A glutamate in a loop of CbpM, a chaperone modulator from Oxalobacteraceae, anchors the site where this antibody Fv is modelled. The effects on binding described here are inferred from computed structures and have not been tested experimentally.

Target, possibly a single domain: MEIEDAIESGQSGICTIEEIAKASGLSLAEVQALVDFGLLVPLDELIEPARFHKDYVRTAVVARRLRDDFELDARGVAVALMLMQRIDALEEELRTRR

Starting Fv: VH: EVKLVESGGGLVQPGGSRKLSCAASGFHLFNYDMAWVRQAPGKGPEWVAFINKDGSEKYYADTVTGRFTISRENAKNTLYLEMSSLRSEDTAMYYCARPPQSYPPSRLPAYWGQGTSVTVSS VL: DVVMTQTPLSLPVSLGDQASISCRSSQSLLDSDGDNELHWYLQKPGQSPKLLIYKASKRVSGVPDRFSGSGSGTDFTLKISRVEAEDLGVYFCSQSLEWPVTFGGGTKLEIK

Modelled complex:
């Protein structure tokens, strides 16, 4: 399957959960928690294994920093990220209303 | 594992009311838009109602507008459909449905519950 | 609303036959990203619909490769290269390009 081969090679800017975990310093379980909370959105849930844009490595790195800096468990990190993303969305909404 | 379990159906008289529930497990309801879809015996499915993630937007099929209300309790991971002024043509299996998680977002109904039967008969 | 028309209404087959089911939409289902928002479901007796093919030609993981979808715009086809007993039931096409999501009336695949 050519898409899976491209993901394995990393050539298309697409990565797996394992690659996100390795690149960010999170465990597989911690990355899966971010997926479960909707903070990492797979390219297509209907295709296994799950694949993600490599840009999500940045989100996972922020998650690791929150875990380390504030000693948060996986749920605490997920909630913090969700709130940060909501704040960003609200700030963007305020800019477009001006 | 994504799982949706509908309940609250049964036999009801014309003009009567029913409240259906859909218990979600294997995912957090707050991340998803949700829908109710019904299927009359021997017919294709018919979309009934839609509600977005935070409940701020709701849409209804013309055939049910003013009689049905979709709602959600994200803290309980539960979706609801309140039905009033029921008619014989509302007789159907009622399913809740969830789109897949994808980028870009999709609204196709990928996951369906087992359904709960509503029969409107005098 | 977008009208989805399926043919045939009933498709009797023998196990091992090739089967072909047609779906036509009242308007183009091609979205701005170049994807056709046309989907195929199988509903086995006593069960809810299960998604098989999405965006005209993509198989959900776990769906056998004997199922294939094709078409674009308004005309779409689902083919089963060699029908097995587990494939029997009613097939529905559906579009998700325009609100509301709409479905075809179904094609019953059954043993002749």
């Amino acid at each position: 399957m050519e898409i899976e081969d491209a993901i394995e090679s990393g050539q298309s800017g697409i990565c797996t959960i394992e690659e996100i975990a390795k690149a960010s310093g999170l465990s597989l379980a911690e990355v899966q928690a971010l997926v479960d909370f909707g903070l990492l959105v797979p390219l297509d849930e209907l295709i296994e294994p799950a694949r993600f844009h490599k840009d999500y490595v940045r989100t996972a790195v922020v998650a690791r920093r929150l875990r380390d800096d504030f000693e948060l468990d996986a749920r605490g990190v997920a909630v913090a990220l969700m709130l940060m993303q909501r704040i960003d969305a609200l700030e963007e909404e305020l800019r477009t209303r001006r | 594992e994504v799982k949706l379990v509908e309940s609250g159906g049964g036999l009801v008289q014309p003009g009567g009311s029913r409240k259906l529930s859909c218990a979600a497990s294997g995912f957090h309801l707050f991340n998803y838009d949700m829908a109710w879809v019904r299927q009359a015996p021997g017919k294709g499915p018919e979309w009934v109602a839609f509600i977005n993630k935070d409940g701020s937007e709701k849409y209804y099929a013309d055939t049910v507008t003013g009689r049905f209300t979709i709602s959600r309790e994200n803290a309980k991971n539960t979706l609801y459909l309140e039905m009033s002024s029921l008619r014989s043509e509302d007789t159907a299996m009622y399913y809740c449905a969830r789109p897949p998680q994808s980028y870009p977002p999709s609204r196709l109904p990928a996951y369906w519950g087992q359904g709960t039967s509503v029969t409107v008969s005098s | 609303d977008v009208v989805m028309t399926q043919t045939p209404l009933s498709l009797p087959v023998s196990l091992g036959d090739q089967a072909s089911i047609s779906c036509r939409s009242s308007q183009s289902l091609l979205d701005s990203d170049g994807d056709n928002e046309l989907h195929w479901y199988l509903q086995k007796p006593g069960q809810s619909p299960k998604l098989l093919i999405y965006k005209a030609s993509k198989r959900v993981s776990g769906v056998p490769d004997r199922f294939s979808g094709s078409g674009s715009g308004t005309d779409f086809t689902l083919k089963i290269s060699r029908v097995e007993a587990e494939d029997l039931g009613v097939y529905f096409c559906s579009q998700s390009l325009e609100w509301p999501v709409t479905f075809g009336g179904g094609t019953k695949l059954e043993i002749k």

Numbering is sequential along each chain, and residues without a VH or VL label are the target's. That glutamate, Glu45, and its neighbor Leu46 face CDR-H3 and the VL region around CDR-L2, while CDR-H1 meets the helical residues Asp36, Phe37 and Met82. Each candidate is compared with the reference, the best design so far.

The first candidate is VH Ser102→Asp + VL Ser61→Ile. The VH serine grazes Val41 through Asp44; the VL serine hydrogen-bonds to the backbones of Leu46 and Glu48. The modelled interface deteriorates sharply. The isoleucine reaches Pro49 but loses the Glu48 bond, and the aspartate makes no lasting contact, perhaps repelled by the acidic loop.

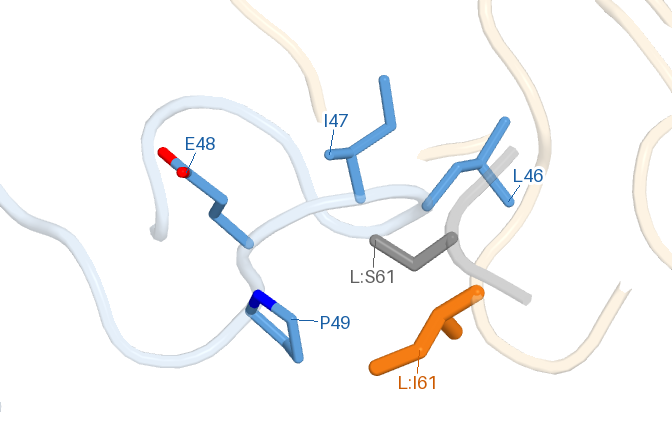
VL Ser61→Ile beside Leu46 through Pro49, with the old side chain gray, the new one orange and the target blue. Each close-up shows one of several predicted models, with close polar atoms joined by dashes; the text follows the consensus of the predictions, so the two can differ.

In VH Phe30→Leu + VL Tyr54→Phe + VL Arg59→Ile, the original phenylalanine rests on Phe37 and Met82, the framework tyrosine hydrogen-bonds to Asp44, and the arginine brushes Ile47. The calculation disfavors the set. The leucine makes no stable contact, and VL Phe54 keeps its packing but lacks the hydroxyl for Asp44; either loss could matter.

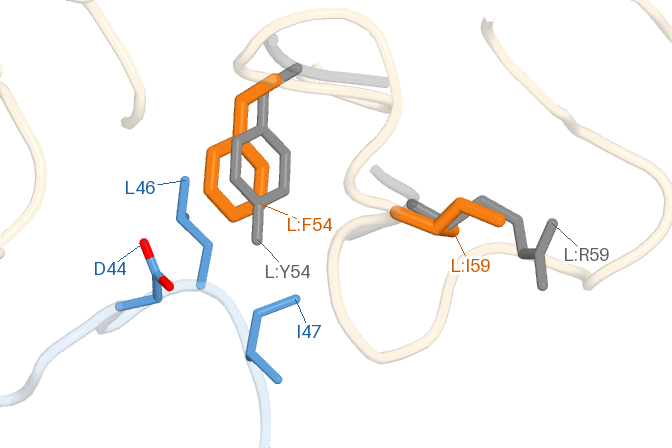
VL Tyr54→Phe and VL Arg59→Ile near Asp44, Leu46 and Ile47.

VH Pro100→Gly + VH Ser102→His replaces a proline lying against Leu46 and the serine that skims the loop. The modelled interaction gets weaker. Both new residues merely graze the target, and glycine probably loosens CDR-H3 as well as uncovering Leu46.

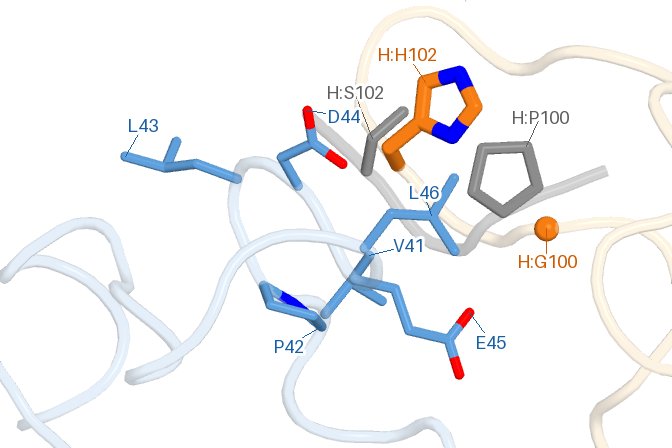
VH Pro100→Gly and VH Ser102→His along Val41 through Leu46.

Next is VH Asn31→Asp + VH Arg98→Pro + VL Ser61→Glu. The asparagine bonds to the Asp36 and Phe37 backbones, the arginine forms a salt bridge with Glu45, and the serine holds Leu46 and Glu48. This is predicted to be very harmful, and no reliable complex emerges. Removing a positive charge and adding negative ones plausibly suits this acidic site poorly.

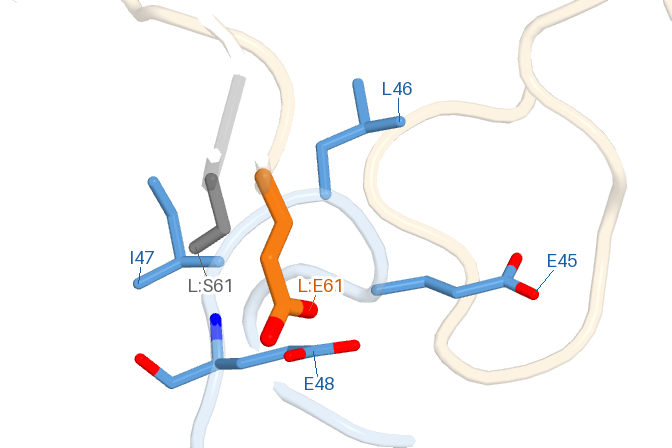
VL Ser61→Glu near Glu45 through Glu48, with the variant laid onto the earlier pose.

VH Tyr32→Phe + VH Ser102→Ala takes the hydroxyls from a tyrosine with no stable contact and a serine with only glancing ones. The modelled interface improves, and this becomes the reference. VH Phe32 settles against Asp36 and Gly38, and VH His28 gains a backbone bond to Asp36. The alanine stays peripheral, so a better-seated CDR-H1 is the likelier explanation.

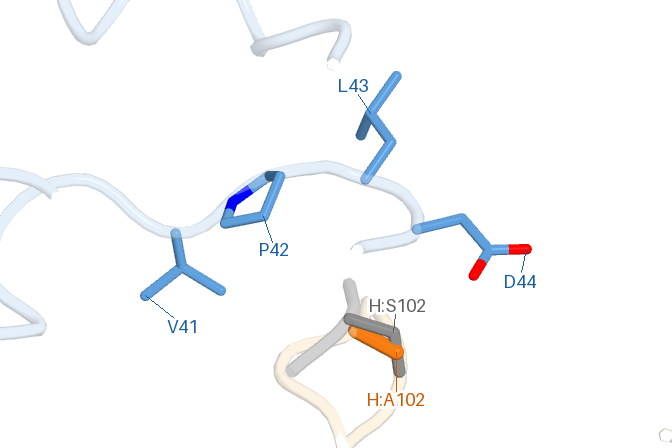
VH Ser102→Ala beside Val41 through Asp44.

VH His28→Asn + VH Phe32→Tyr + VH Asp33→Asn alters the histidine covering Asp36 and Phe37, the new phenylalanine, and an aspartate away from the target. The calculation strongly disfavors it. VH Asn28 bonds to the Asp36 backbone, but the packing of both former rings is gone and VH Phe30 leaves Met82, suggesting that CDR-H1 is unseated.

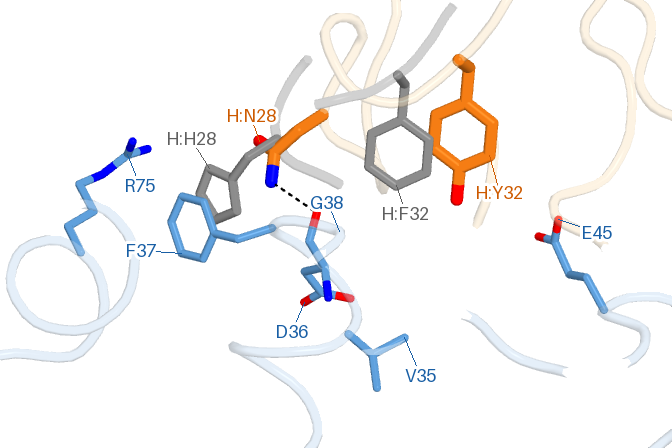
VH His28→Asn and VH Phe32→Tyr around Val35 through Gly38, Glu45 and Arg75.

With VH His28→Phe + VH Pro100→Ser + VH Tyr103→Glu, the residues replaced touch Asp36 and Phe37, Leu46, and Val41, Leu43 and Tyr56, respectively. The result is a weaker modelled interaction. The phenylalanine and serine preserve their predecessors' contacts, whereas the glutamate loses Leu43 and brings another negative charge to an acidic target, a possible cost.

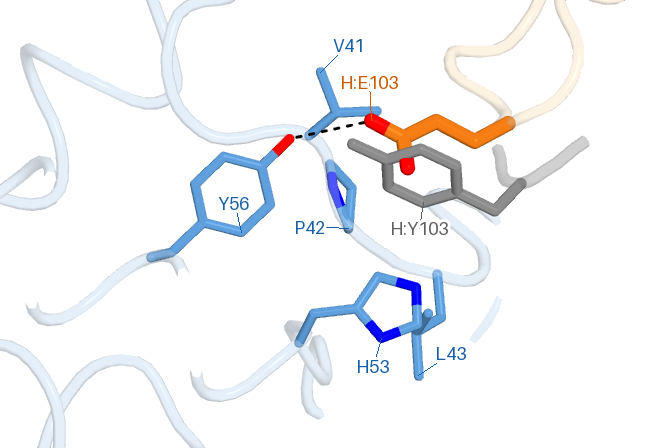
VH Tyr103→Glu near Val41, Leu43, His53 and Tyr56.

VH His28→Asn + VH Gln101→Asn pairs the histidine on Asp36 and Phe37 with a glutamine that lies along Val41 and Pro42 and bonds to Glu45 through its backbone. The modelled interface deteriorates greatly. VH Asn101 still holds Glu45, but the pose shifts: VH Asn28 moves to Gln85, and VH Phe30 abandons Phe37 and Met82. The histidine may help keep CDR-H1 in register.

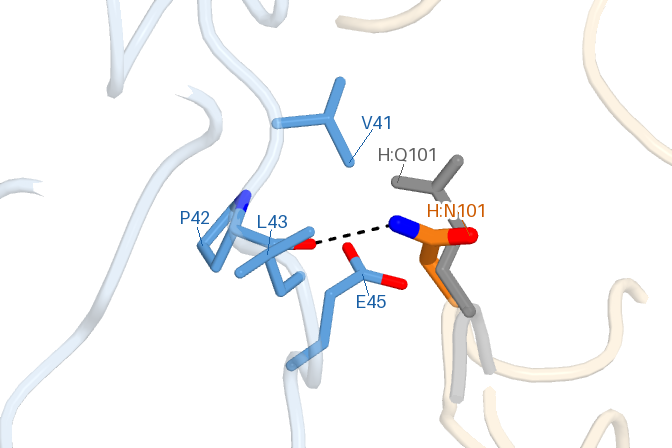
VH Gln101→Asn near Val41, Pro42, Leu43 and Glu45, with the old binder laid onto the new pose.

In VH Pro100→Asp + VL Ser61→Leu, both original residues contact Leu46, and the serine also bonds to Glu48. The pair is predicted to be harmful. Contact with Leu46 survives, but the Glu48 bond goes and CDR-H3 loses backbone bonds to Leu43 and Glu45, possibly because the aspartate sits near like charges.

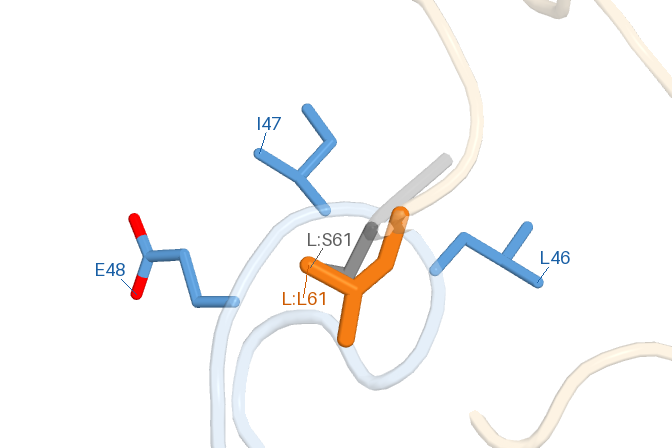
VL Ser61→Leu beside Leu46, Ile47 and Glu48.

VH Phe30→Leu + VH Asn31→Gly + VH Asp33→Asn changes the ring on Phe37 and Met82, an asparagine now bonded to the Gly38 backbone, and the noncontacting aspartate. The calculation favors this candidate, making it the reference. The leucine retains only Met82, the glycine hardly touches anything, and VH Tyr103 lets go of the loop. Contacts do not explain the gain; glycine's flexibility or the lost negative charge might.

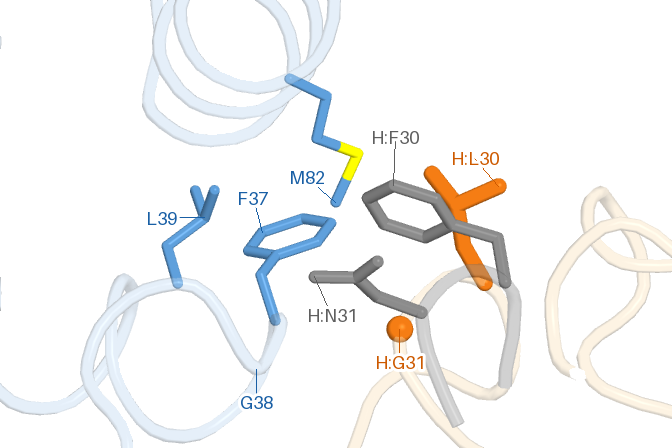
VH Phe30→Leu and VH Asn31→Gly near Phe37, Gly38, Leu39 and Met82.

VH Gly26→Gln + VH Phe27→Trp + VL Ser61→Ile enlarges two residues that skim Asp36, along with the serine holding Leu46 and Glu48. The modelled interaction gets much weaker. The larger VH residues gain nothing and may distort CDR-H1, while isoleucine again forfeits the Glu48 bond.

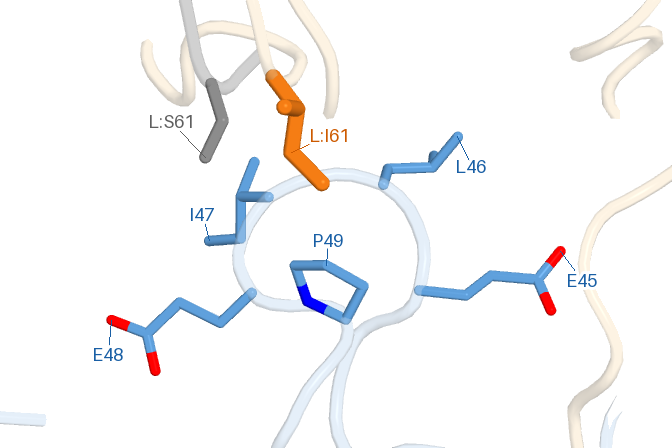
VL Ser61→Ile beside Glu45 through Pro49.

For VH Gly31→Leu + VL Tyr54→Phe + VL Ser61→Glu, the glycine starts out grazing Phe37 and Gly38, the tyrosine bonded to Asp44, and the serine bonded to Leu46 and Glu48. The modelled interface deteriorates. The leucine adds packing on Gly38, Leu39 and Met82, but this is probably outweighed by the lost VL hydrogen bonds and a glutamate placed beside Glu48.

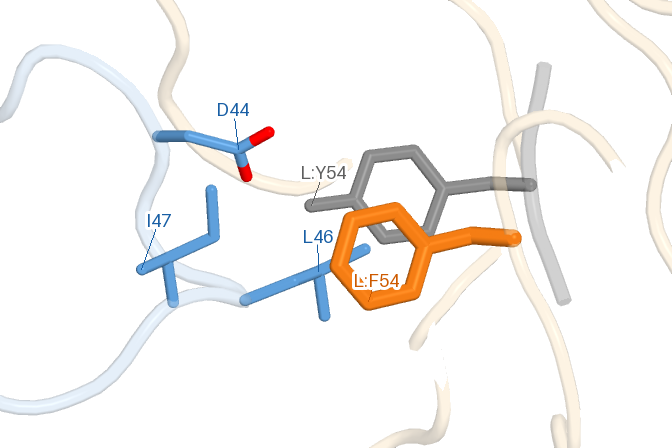
VL Tyr54→Phe near Asp44, Leu46 and Ile47.

VH Gly26→Ile + VH Leu30→Lys + VH Pro100→Ala affects the glycine near Asp36, the leucine on Met82 and the proline on Leu46. It is predicted to be severely harmful. With no trustworthy pose, the cause is uncertain, though a charged lysine seems ill suited to the nonpolar Met82 patch.

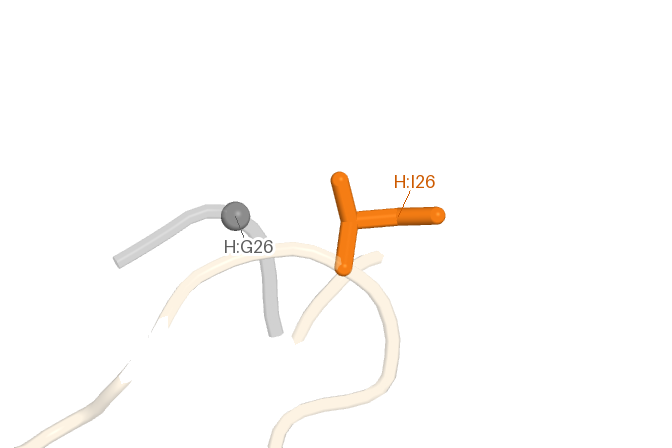
VH Gly26→Ile, with the variant laid onto the earlier pose and no target residue close enough to draw.

In VH Phe27→Leu + VH Leu30→Ser + VH Pro100→Tyr, the outgoing residues brush Asp36, cover Met82 and lean on Leu46, respectively. The combination is heavily disfavored by the calculation. Yet the tyrosine bonds to Asp44 and lies along Asp44 through Leu46, and the serine still reaches Met82. Smaller side chains may undermine CDR-H1 in ways these contacts do not reveal.

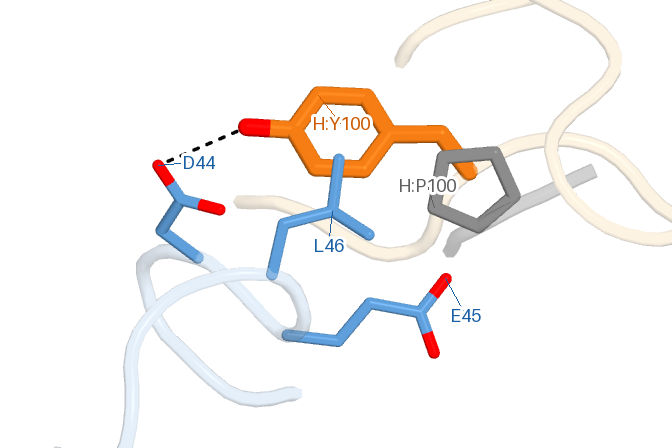
VH Pro100→Tyr against Asp44, Glu45 and Leu46.

VH His28→Arg + VH Phe32→Tyr + VL Glu37→Gln replaces both rings on Asp36 and Phe37, plus a CDR-L1 glutamate with no stable contact. A weaker modelled interaction follows. The arginine keeps the histidine's contacts but approaches Arg75, a likely repulsion. The tyrosine trades packing on Asp36 and Phe37 for a bond to the Val35 backbone.

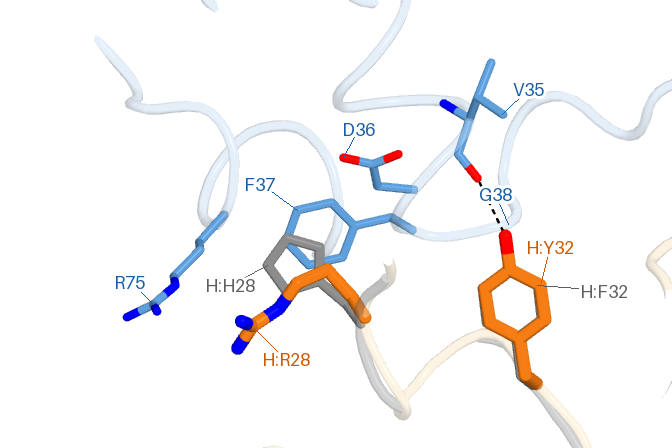
VH His28→Arg and VH Phe32→Tyr around Val35 through Gly38 and Arg75.

VH Gly31→Ile + VH Ala110→Glu + VL Ser61→Trp targets small residues: the glycine near Phe37, an alanine grazing Leu46, and the serine bonded to Leu46 and Glu48. The modelled interface deteriorates drastically, leaving no dependable pose. Crowding and added negative charge are plausible causes.

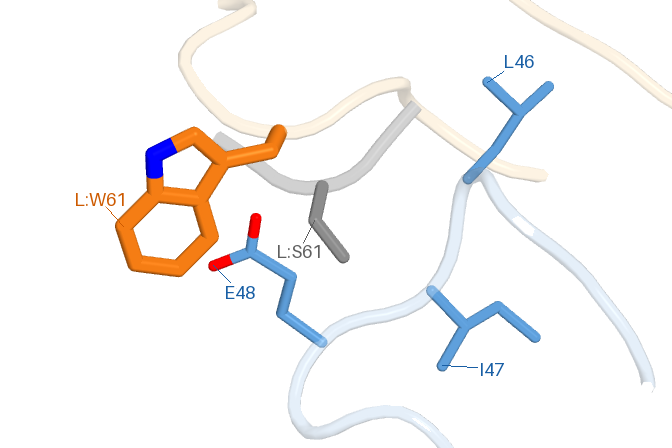
VL Ser61→Trp beside Leu46, Ile47 and Glu48.

VH Leu30→Met + VH Pro100→Tyr + VH Tyr103→Lys changes the leucine on Met82, the proline on Leu46 and a tyrosine now lacking stable contact. The set is predicted to be helpful and becomes the reference. Methionine spans Phe37 and Met82, and VH Tyr100 again bonds to Asp44 and covers the loop, suggesting that its partners caused the earlier setback. The lysine makes no lasting contact but may complement the target's charge.

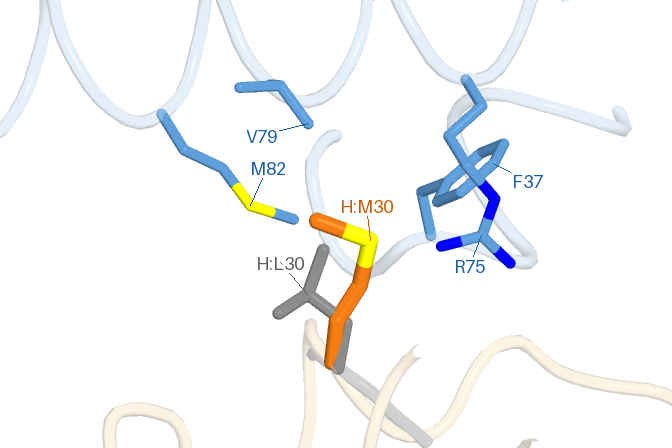
VH Leu30→Met near Phe37, Arg75, Val79 and Met82.

In VH Arg98→Lys + VH Gln101→Gly + VL Arg59→Lys, the VH arginine pairs with Glu45, the glutamine touches Val41 and bonds to Glu45, and the VL arginine skims Ile47. The calculation disfavors the change. VH Lys98 preserves the salt bridge, so the loss of the glutamine's packing and side-chain hydrogen bond is the likelier cause.

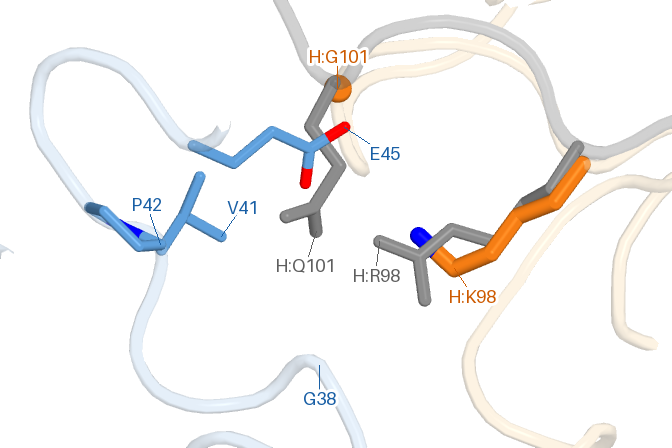
VH Arg98→Lys and VH Gln101→Gly near Gly38, Val41, Pro42 and Glu45.

The best design overall carries VH Phe30→Met + VH Asn31→Gly + VH Tyr32→Phe + VH Asp33→Asn + VH Pro100→Tyr + VH Ser102→Ala + VH Tyr103→Lys, with VL unchanged. Its interface is confidently modelled and predicted to be far better than the starting one.

Final Fv: VH: EVKLVESGGGLVQPGGSRKLSCAASGFHLMGFNMAWVRQAPGKGPEWVAFINKDGSEKYYADTVTGRFTISRENAKNTLYLEMSSLRSEDTAMYYCARPYQAKPPSRLPAYWGQGTSVTVSS VL: DVVMTQTPLSLPVSLGDQASISCRSSQSLLDSDGDNELHWYLQKPGQSPKLLIYKASKRVSGVPDRFSGSGSGTDFTLKISRVEAEDLGVYFCSQSLEWPVTFGGGTKLEIK

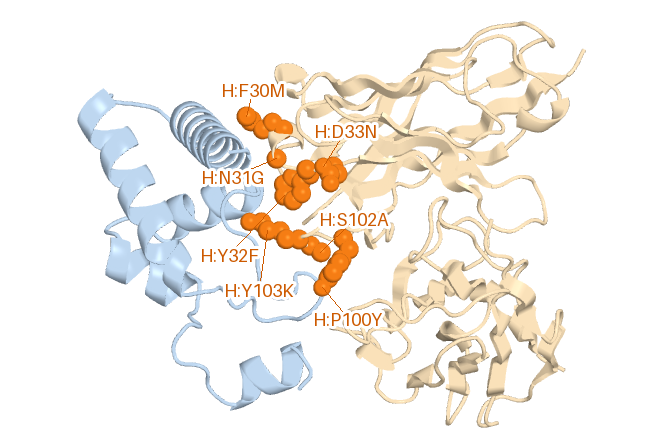
The final complex, with the target pale blue, the binder pale orange and side chains that differ from the start as orange spheres.

Because substitutions always come in groups, individual preferences remain inferences. On the acidic loop, the predictions favor a positive charge at VH 98 and glutamine at VH 101 for Glu45, tyrosines at VH 100 and VL 54 to bond Asp44 and cover Leu46, and a small serine at VL 61 for the Leu46 and Glu48 backbones. On the helices, they favor histidine at VH 28 and phenylalanine at VH 32 against Asp36 and Phe37, with a sizeable nonpolar side chain such as methionine at VH 30 for Phe37 and Met82. They argue against new acidic residues facing the loop, arginine near Arg75, and bulk at VH 26, VH 31 or VL 61.